The surface in question was the face of a small, mostly helical protein: two helices and the loop that follows the second, with acidic and basic side chains crowded around a few greasy ones. It belonged to the LexA repressor DNA-binding domain-containing protein from Halobacteriovorax sp., and the binder laid over it was an antibody Fv, a heavy and a light chain.

Everything here, the shapes and the verdicts on binding alike, was computed by a model; nothing was measured at the bench.

Target: MLSIYQEERLKEKKTYPKMREIGVFIRKFSREHGYAPSYRDLQDGCDISSTSVVQFYLNKMRGEGLLFYANGVSRTVRLTDDGKRIFNV

Starting antibody: VH: QVQLVQSGAEVKKPGASVKVSCKASGYTFTTSSVHWVRQAPGQGLEWIGKIILRSGGTHFNQKFEDRATLTVDRSTSTVYMELSSLRSEDTAVYYCAKGKNVFRFYWGQGTTVTVSS VL: DIQMTQSPSSLSASVGDRVTITCRTSGNIYKDLAWYQQKPGKAPKLLIYNANNLEDAVPSRFSGSGSGTDYTLTISSLQPEDFATYYCQHHGVYYLTFGGGTKVEIK

Co-folded model of the target and the binder:
Amino acid sequence: MLSIYQEERLKEKKTYPKMREIGVFIRKFSREHGYAPSYRDLQDGCDISSTSVVQFYLNKMRGEGLLFYANGVSRTVRLTDDGKRIFNV
Amino acid sequence: QVQLVQSGAEVKKPGASVKVSCKASGYTFTTSSVHWVRQAPGQGLEWIGKIILRSGGTHFNQKFEDRATLTVDRSTSTVYMELSSLRSEDTAVYYCAKGKNVFRFYWGQGTTVTVSS
Amino acid sequence: DIQMTQSPSSLSASVGDRVTITCRTSGNIYKDLAWYQQKPGKAPKLLIYNANNLEDAVPSRFSGSGSGTDYTLTISSLQPEDFATYYCQHHGVYYLTFGGGTKVEIK
């Protein structure tokens, strides 16, 4: 569980606005489809220029405790409870 | 800041086609989607479809799927909506709306299409 | 796809009245709902996103609430400039859908 200080530091990052967009989209996609979005789904849904940039954000969000996914396995991304709470989803 | 400027008003006869343009002013037009929404006189807002600007992929309201075509010209930052086999009930104001983020849109000014004999 | 039922279809109210407009959805949309104001001859103007977030420069007399399948737009003290039609809107992954609209008329 993220501390108040960790959450505040996270929200000050330049990357946070896009992380929030990605988190919101992951949740919406999963609810509508019953399965997780692919990297291409994230690229198209979140206005991301390449799958390399998708990978960058997902790695960063996992490192912050906001989501998890299995390395090398498609459609496994899921928000943590912290991710759901912080993104209000 | 993105502005969306739509083509001018159109008057068409039943059975014809109309092609409405939506031009974005701004530097980043390679990502996001553009939606098309219409409003008949005295009626509510009705979603027609969307085009994904990166791929050209489209999704439509089933009602319009057989008559509507969405295309993009990336060199001019312009999206086109074409509606064929026009009927009088297609008389409406047609809006384009470009995603700003997952929450918000930029809206065009609207294009009036009138279908009458 | 989610279907949206907006009520009432119209209402008349006096300046200073509290006005409440509701939007009911065919399935849980998890607060992924926006409220728009539209005046004659104009494009829709965003008021509220994510059910309860006020858009910048929108007067604080507008507020949104709700969750699950039931959502509400409230105007705490109706002003003459609030004469307009109001729409709820859900943004699905690949689609948009709108409520039928509520026309607010000033008595």

Residues are numbered sequentially along each chain shown.

On the target, the first helix offered Arg20, Glu21, Val24, Lys28, Arg31 and Glu32; the second offered Arg40 and Asp44, with Asp47 in the loop beyond. In the starting model, the heavy chain covered the second helix and the loop: Thr31 lay against Asp47, Ile52 against Asp44, and Arg54 formed a salt bridge with Asp44. Its third loop reached back to the first helix, with Asn101 and Val102 on Glu21 and Phe103 on Arg20 and Val24. The light chain took the rest of that helix. Tyr30 sat on Arg31, Asp32 paired with Lys28, and Val93 filled a spot among Phe25, Lys28, Phe29, Glu32 and His33. This was the first template.

## Light Tyr95Arg

The edit swapped an aromatic ring for a long, positive chain. Tyr95, in the third light loop, had only grazed the target's Glu32.

This variant is expected to be a weaker binder, so the template stayed. The model gave the arginine no reliable placement. A positive charge might have suited Glu32, so the contacts don't explain the loss.

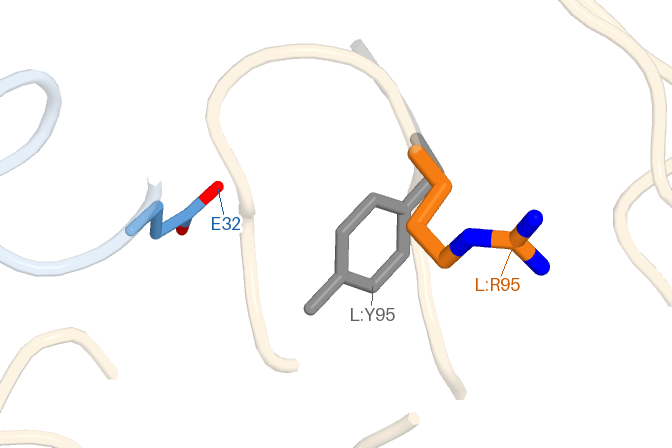
Light Tyr95Arg beside the target's Glu32, with the old side chain gray, the new one orange and the target blue. In every panel, a dashed line is a polar contact in that particular model; a bond that most other predictions lack is treated as absent in the text.

## Heavy Ser32Asn, heavy Asn101Tyr, light Tyr30Phe

Three edits came together. Heavy Ser32 had lightly touched Asp47, heavy Asn101 had rested on Glu21, and light Tyr30 had covered Arg31. The last edit removed only a hydroxyl.

The combination is expected to be a much weaker binder, and the template was unchanged. None of the three new residues had a dependable position, so the loss can't be assigned to any one of them.

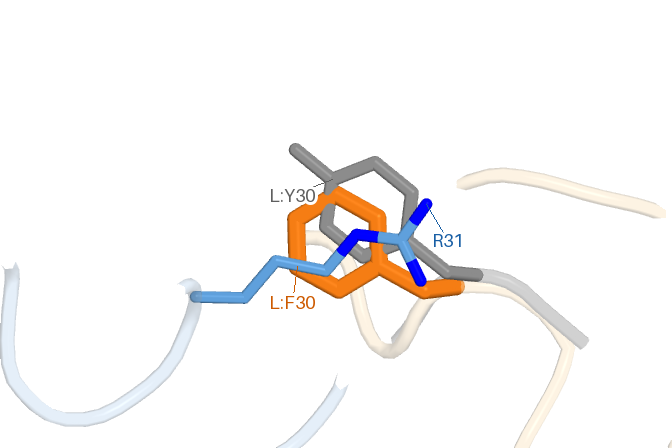
Light Tyr30Phe near the target's Arg31, with the variant laid onto the earlier design's pose.

## Light Tyr95Asn

Back at light position 95, this edit replaced the ring with a small, polar, uncharged side chain. The old tyrosine still had just its slight touch on Glu32.

Much weaker binding is expected from this variant, and the template held. Again the new residue could not be placed with confidence. With so little contact to lose, the tyrosine's ring may have mattered for more than Glu32, perhaps by supporting the loop.

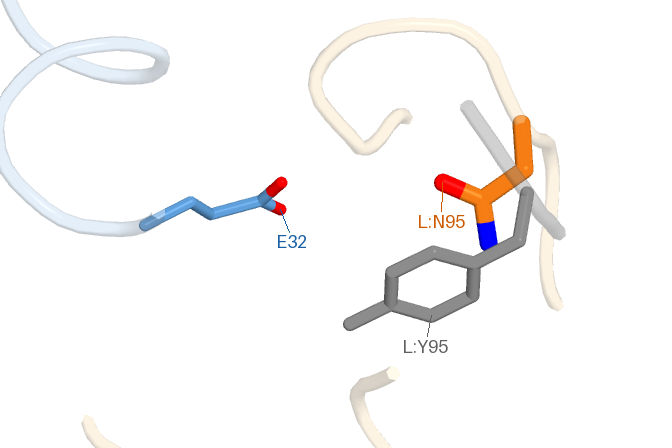
Light Tyr95Asn beside the target's Glu32.

## Light His91Arg

Light His91 met the target through its backbone, which hydrogen-bonded to Lys28. The edit put a longer, positively charged side chain there.

This variant is expected to be a much stronger binder, and it became the template. The same backbone hydrogen bond to Lys28 remained, and no new contact appeared. The contacts therefore don't explain the gain, least of all with a positive lysine so near.

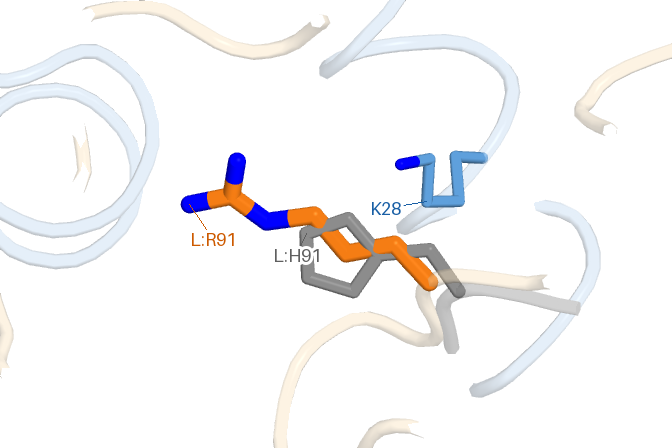
Light His91Arg beside the target's Lys28.

## Heavy Ile52Val, heavy Asn101Met, light Tyr30Leu

Heavy Ile52 had lain against Asp44, heavy Asn101 against Glu21, and light Tyr30 against Arg31. The edits trimmed the first and made the other two greasy and flexible.

The variant is expected to be a much weaker binder, so the template with Arg91 stayed. Val52 kept its place on Asp44, and Leu30 reached both Arg27 and Arg31. Met101, however, only skimmed Lys18 and Glu21, while heavy Val102 and Phe103 lost contacts with Glu21, Cys46 and Arg20. The weakening probably lay in that third heavy loop, though the edits were not separated.

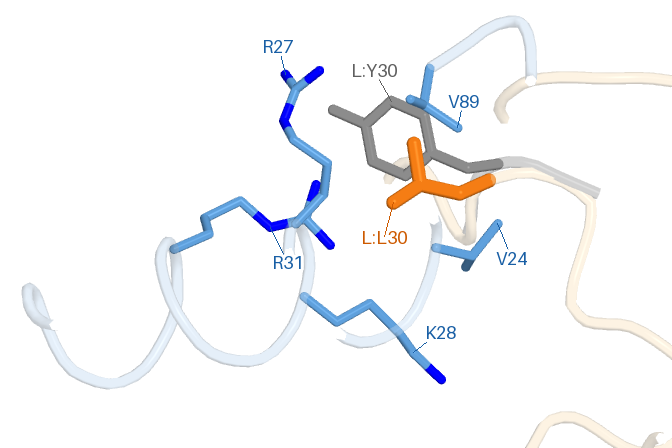
Light Tyr30Leu near the target's Val24, Arg27, Lys28, Arg31 and Val89, with the old binder laid onto the new pose.

## Heavy Arg54Lys, light Asp32Pro, light Tyr95Lys

Heavy Arg54 had bridged to Asp44 and rested on Gln43, despite the like charge of nearby Arg40. Light Asp32 had a salt bridge with Lys28, and light Tyr95 its faint touch on Glu32.

Expected binding fell far below the template's, which was kept. No new residue had a trustworthy position. Proline cannot carry the charge that paired with Lys28, which may have contributed, but three edits were in play.

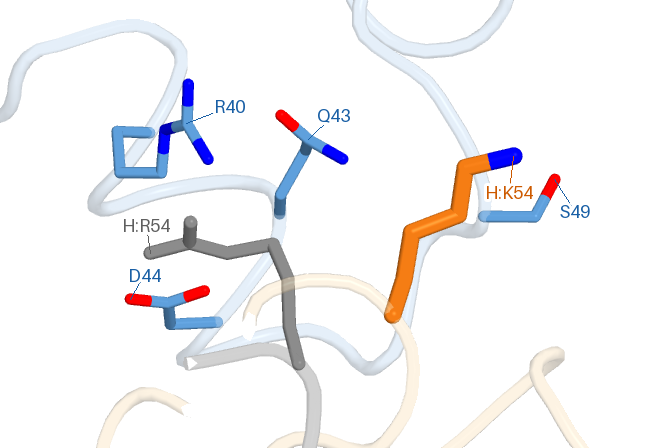
Heavy Arg54Lys near the target's Arg40, Gln43, Asp44 and Ser49.

## Heavy Ser32Arg, heavy Arg54Leu, light Tyr95Phe

Heavy Ser32 now lay against Asp47, Arg54 held its salt bridge with Asp44, and light Tyr95 still grazed Glu32. The edits added a charge at 32, removed one at 54 and took a hydroxyl from 95.

This variant, too, is expected to be a much weaker binder; the template stood. Arg32 gained salt bridges with Glu21 and Asp47, and Phe95 sat more fully on Glu32. But Leu54 could not pair with Asp44, and heavy Asn101 and Val102 came away from Glu21. The new charge pairs apparently did not repay those losses.

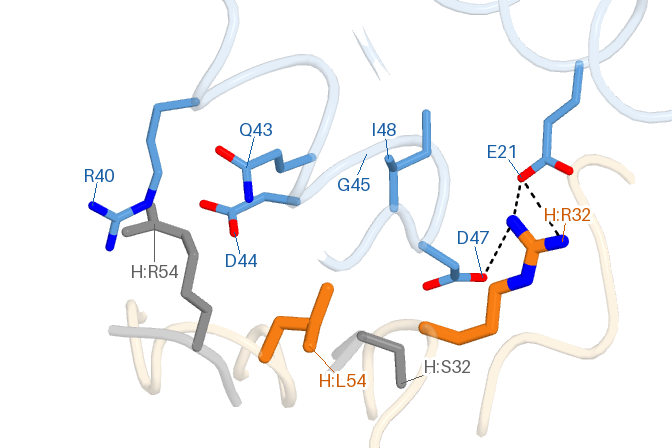
Heavy Arg54Leu and Ser32Arg near the target's Glu21, Arg40, Gln43, Asp44, Gly45, Asp47 and Ile48.

## Light Asn53Glu

Light Asn53, in the second loop, had hydrogen-bonded to Arg20 of the target. The edit gave that position a negative charge.

The variant is expected to be a stronger binder and became the template. Glu53 formed a salt bridge with Arg20. Opposite charge is the likely reason for the gain.

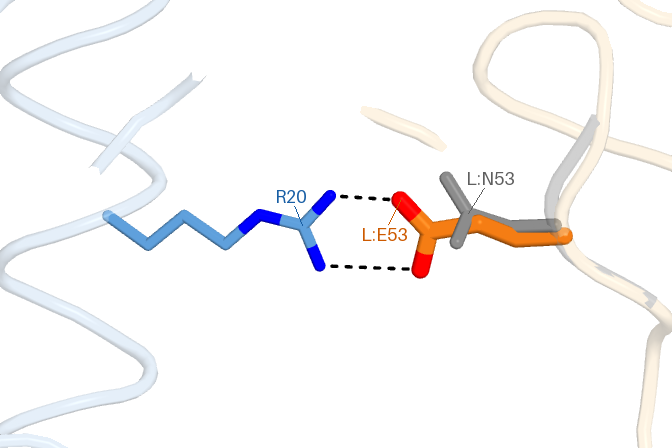
Light Asn53Glu facing the target's Arg20.

## Heavy Ser32Asn, heavy Phe103Ala, light Tyr95Arg

Heavy Ser32 had rested on Asp47, heavy Phe103 on Arg20 and Val24, and light Tyr95 had just met Glu32. The middle edit cut a large ring down to a methyl group.

Much weaker binding is expected, and the template with Glu53 remained. The whole pose shifted. Ala103 brushed only Glu21, Arg95 had no lasting contact, and heavy Thr31, Arg54 and Asn101 lost their packing. Losing the bulk of Phe103 may have loosened the heavy chain, but the trio can't settle that.

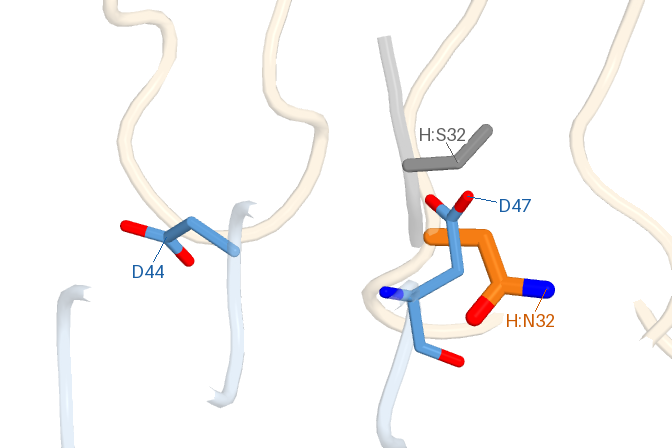
Heavy Ser32Asn near the target's Asp44 and Asp47.

## Heavy Ser32Arg, heavy Asn101Tyr, light Gly92Arg

Heavy Ser32 sat on Asp47, heavy Asn101 on Glu21, and light Gly92 lightly met Lys28 and Glu32. All three edits brought in larger side chains.

The variant is expected to be a much weaker binder, so the template did not change. Arg32 paired with Glu21 but came near the positive Lys18, and Arg92 paired with Glu32. Meanwhile the pose moved, and heavy Arg54 traded Asp44 for Asp47. Added bulk may have forced the shift.

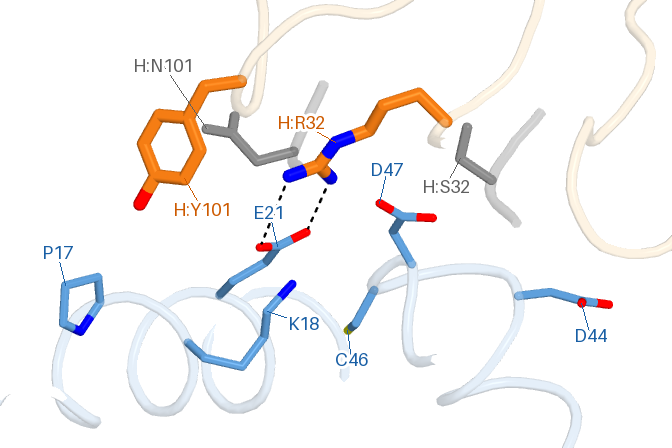
Heavy Ser32Arg and Asn101Tyr near the target's Pro17, Lys18, Glu21, Asp44, Cys46 and Asp47.

## Heavy Val102His

Heavy Val102 had packed against Glu21 and Cys46 while its backbone hydrogen-bonded to Glu21. The edit exchanged a compact, greasy side chain for a polar ring.

This single edit is expected to make a weaker binder, and the template stayed. His102 kept the backbone bond and added hydrogen bonds to Lys28 and to the backbone of Gly45. Its neighbors paid, though: Asn101 left Glu21, Phe103 left Arg20, and Arg54 lost packing on Asp44. The larger ring probably disturbed the loop.

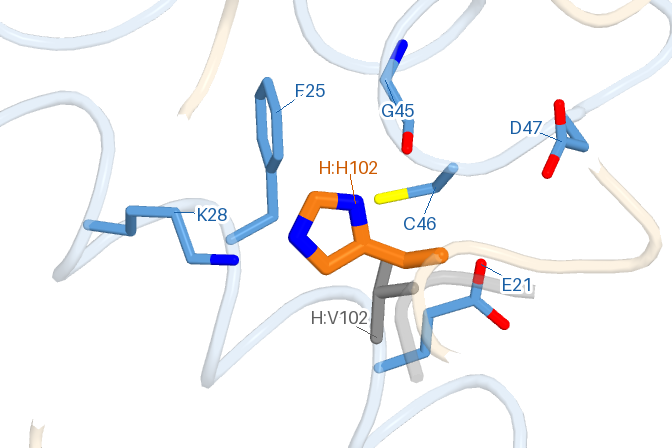
Heavy Val102His near the target's Glu21, Phe25, Lys28, Gly45, Cys46 and Asp47.

## Heavy Phe103Ser

Heavy Phe103 had spread over Arg20 and Val24. The edit left a small, polar side chain in its place.

Expected binding was much weaker, and the template was retained. Ser103 held no stable contact, and packing by heavy Thr31, Arg54 and Asn101 disappeared as well. Serine was likely too small and too polar to replace the ring.

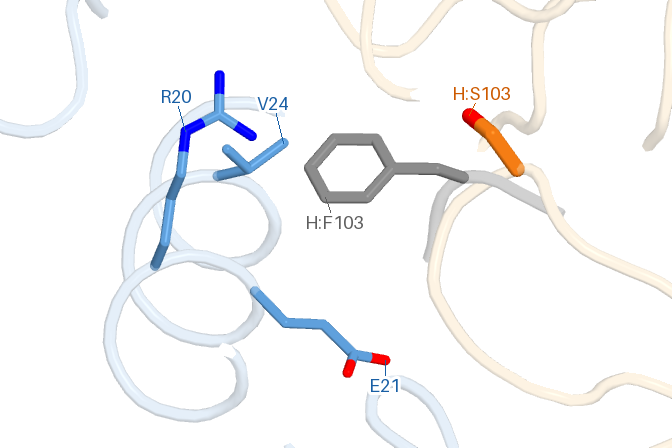
Heavy Phe103Ser near the target's Arg20, Glu21 and Val24.

## Heavy Thr31Ser

Heavy Thr31 had both packed against Asp47 and hydrogen-bonded to it. The edit removed one methyl group and kept the hydroxyl.

The variant is expected to bind about as strongly as the template, which was left as it was. Ser31 made only light contacts with Gln43, Asp47, Ile48 and Ser49. Such a small change in size seems to have been tolerated.

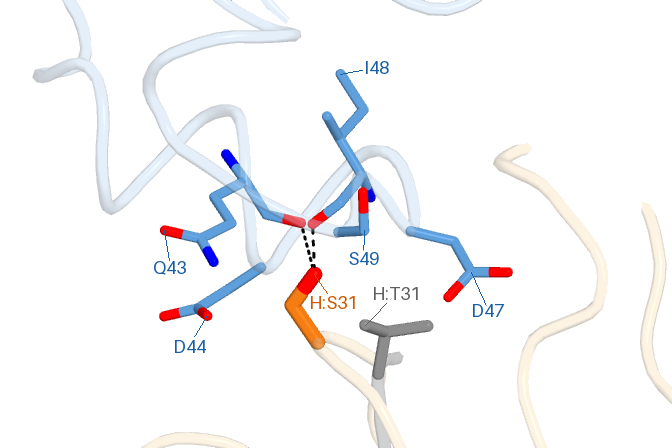
Heavy Thr31Ser near the target's Gln43, Asp44, Asp47, Ile48 and Ser49.

## Heavy Ser32Gly, heavy Gly99Thr, light Glu53Asp

Heavy Ser32 had rested on Asp47, heavy Gly99 had made no lasting contact, and light Glu53 had its salt bridge with Arg20. The edits removed a side chain, added one, and shortened an acid.

Together they are expected to make a stronger binder, and this variant became the template. Asp53 kept the salt bridge, Thr99 hydrogen-bonded to Asp47, and the unedited heavy Lys98 now paired with Asp47 too. Those new polar contacts may account for the gain, though the edits were never tested apart.

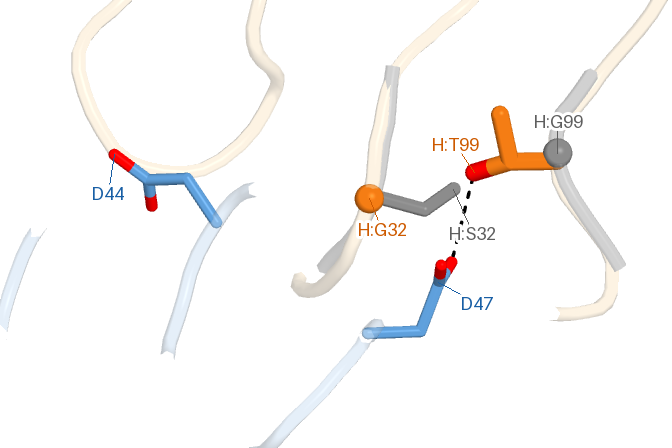
Heavy Ser32Gly and Gly99Thr near the target's Asp44 and Asp47.

## Heavy Thr31Tyr, light Tyr30Asp, light Arg91Trp

Heavy Thr31 lay on Asp47 and Ser49, light Tyr30 on Arg31, and light Arg91 used its backbone to hold Lys28.

The trio is expected to be a much weaker binder, so the template stayed. Yet Tyr31 added contact with Ile48, Asp30 formed salt bridges with Arg27 and Arg31, and Trp91 kept the backbone bond. The contacts don't explain this drop.

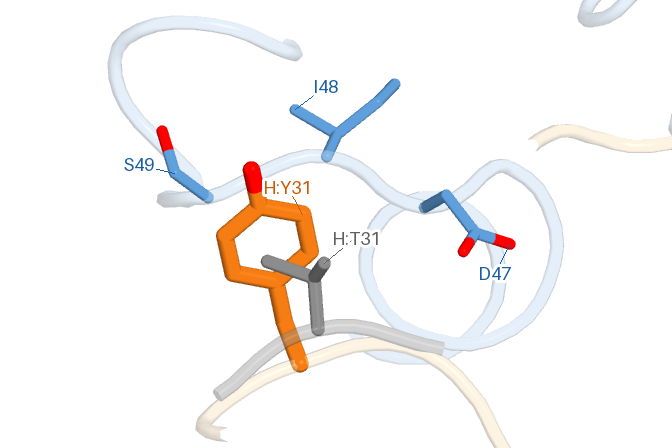
Heavy Thr31Tyr near the target's Asp47, Ile48 and Ser49.

## Heavy Thr99Arg, light Tyr30Asp, light Asn52Asp

Heavy Thr99 had hydrogen-bonded to Asp47, light Tyr30 had covered Arg31, and light Asn52 had made no steady contact.

Much weaker binding is expected here as well, and the template was kept. Arg99 paired with Asp47 and hydrogen-bonded to the backbones of Asp44 and Gly45, while Asp30 paired with Arg27 and Arg31. But Lys98 lost its salt bridge with Asp47, perhaps displaced by the new arginine.

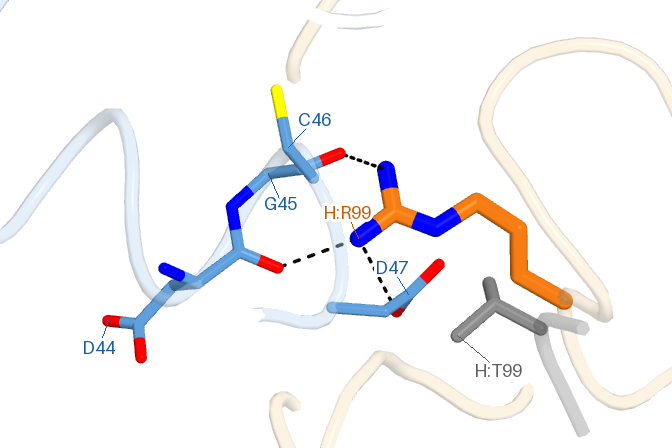
Heavy Thr99Arg near the target's Asp44, Gly45, Cys46 and Asp47.

## The design that remained

The best design overall carried heavy Ser32Gly and Gly99Thr with light His91Arg and Asn53Asp. It is expected to be a much stronger binder than the starting antibody.

Final antibody: VH: QVQLVQSGAEVKKPGASVKVSCKASGYTFTTGSVHWVRQAPGQGLEWIGKIILRSGGTHFNQKFEDRATLTVDRSTSTVYMELSSLRSEDTAVYYCAKTKNVFRFYWGQGTTVTVSS VL: DIQMTQSPSSLSASVGDRVTITCRTSGNIYKDLAWYQQKPGKAPKLLIYNANDLEDAVPSRFSGSGSGTDYTLTISSLQPEDFATYYCQHRGVYYLTFGGGTKVEIK

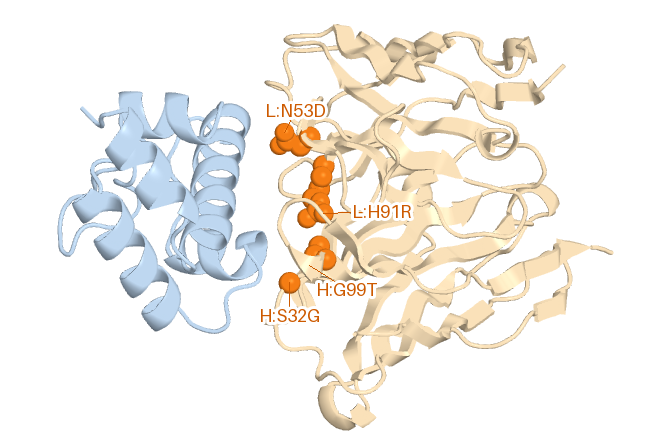
The whole final complex, target pale blue and binder pale orange, with the side chains that differ from the start as orange spheres.

## What this target wants

The predictions favored a large aromatic at heavy 103, over Arg20 and Val24, and a compact, greasy residue at heavy 102. An acid at light 53 suited Arg20. Arginine at light 91 was favored for reasons the contacts did not show.

Around Asp47, small residues at heavy 31 and 32 and threonine at 99 belonged to the best designs, though only serine at 31 was tested alone. Arginine at 32 or 99 found acidic partners, yet came only in losing combinations.

Tyrosine was best kept at light 95, where arginine and asparagine each failed alone. Keeping heavy Asn101 and Arg54, and light Tyr30 and Asp32, was the cautious choice: every variant that changed them was predicted much weaker, but always with other edits present. The broader warning was that a new salt bridge did not make up for a disturbed heavy third loop.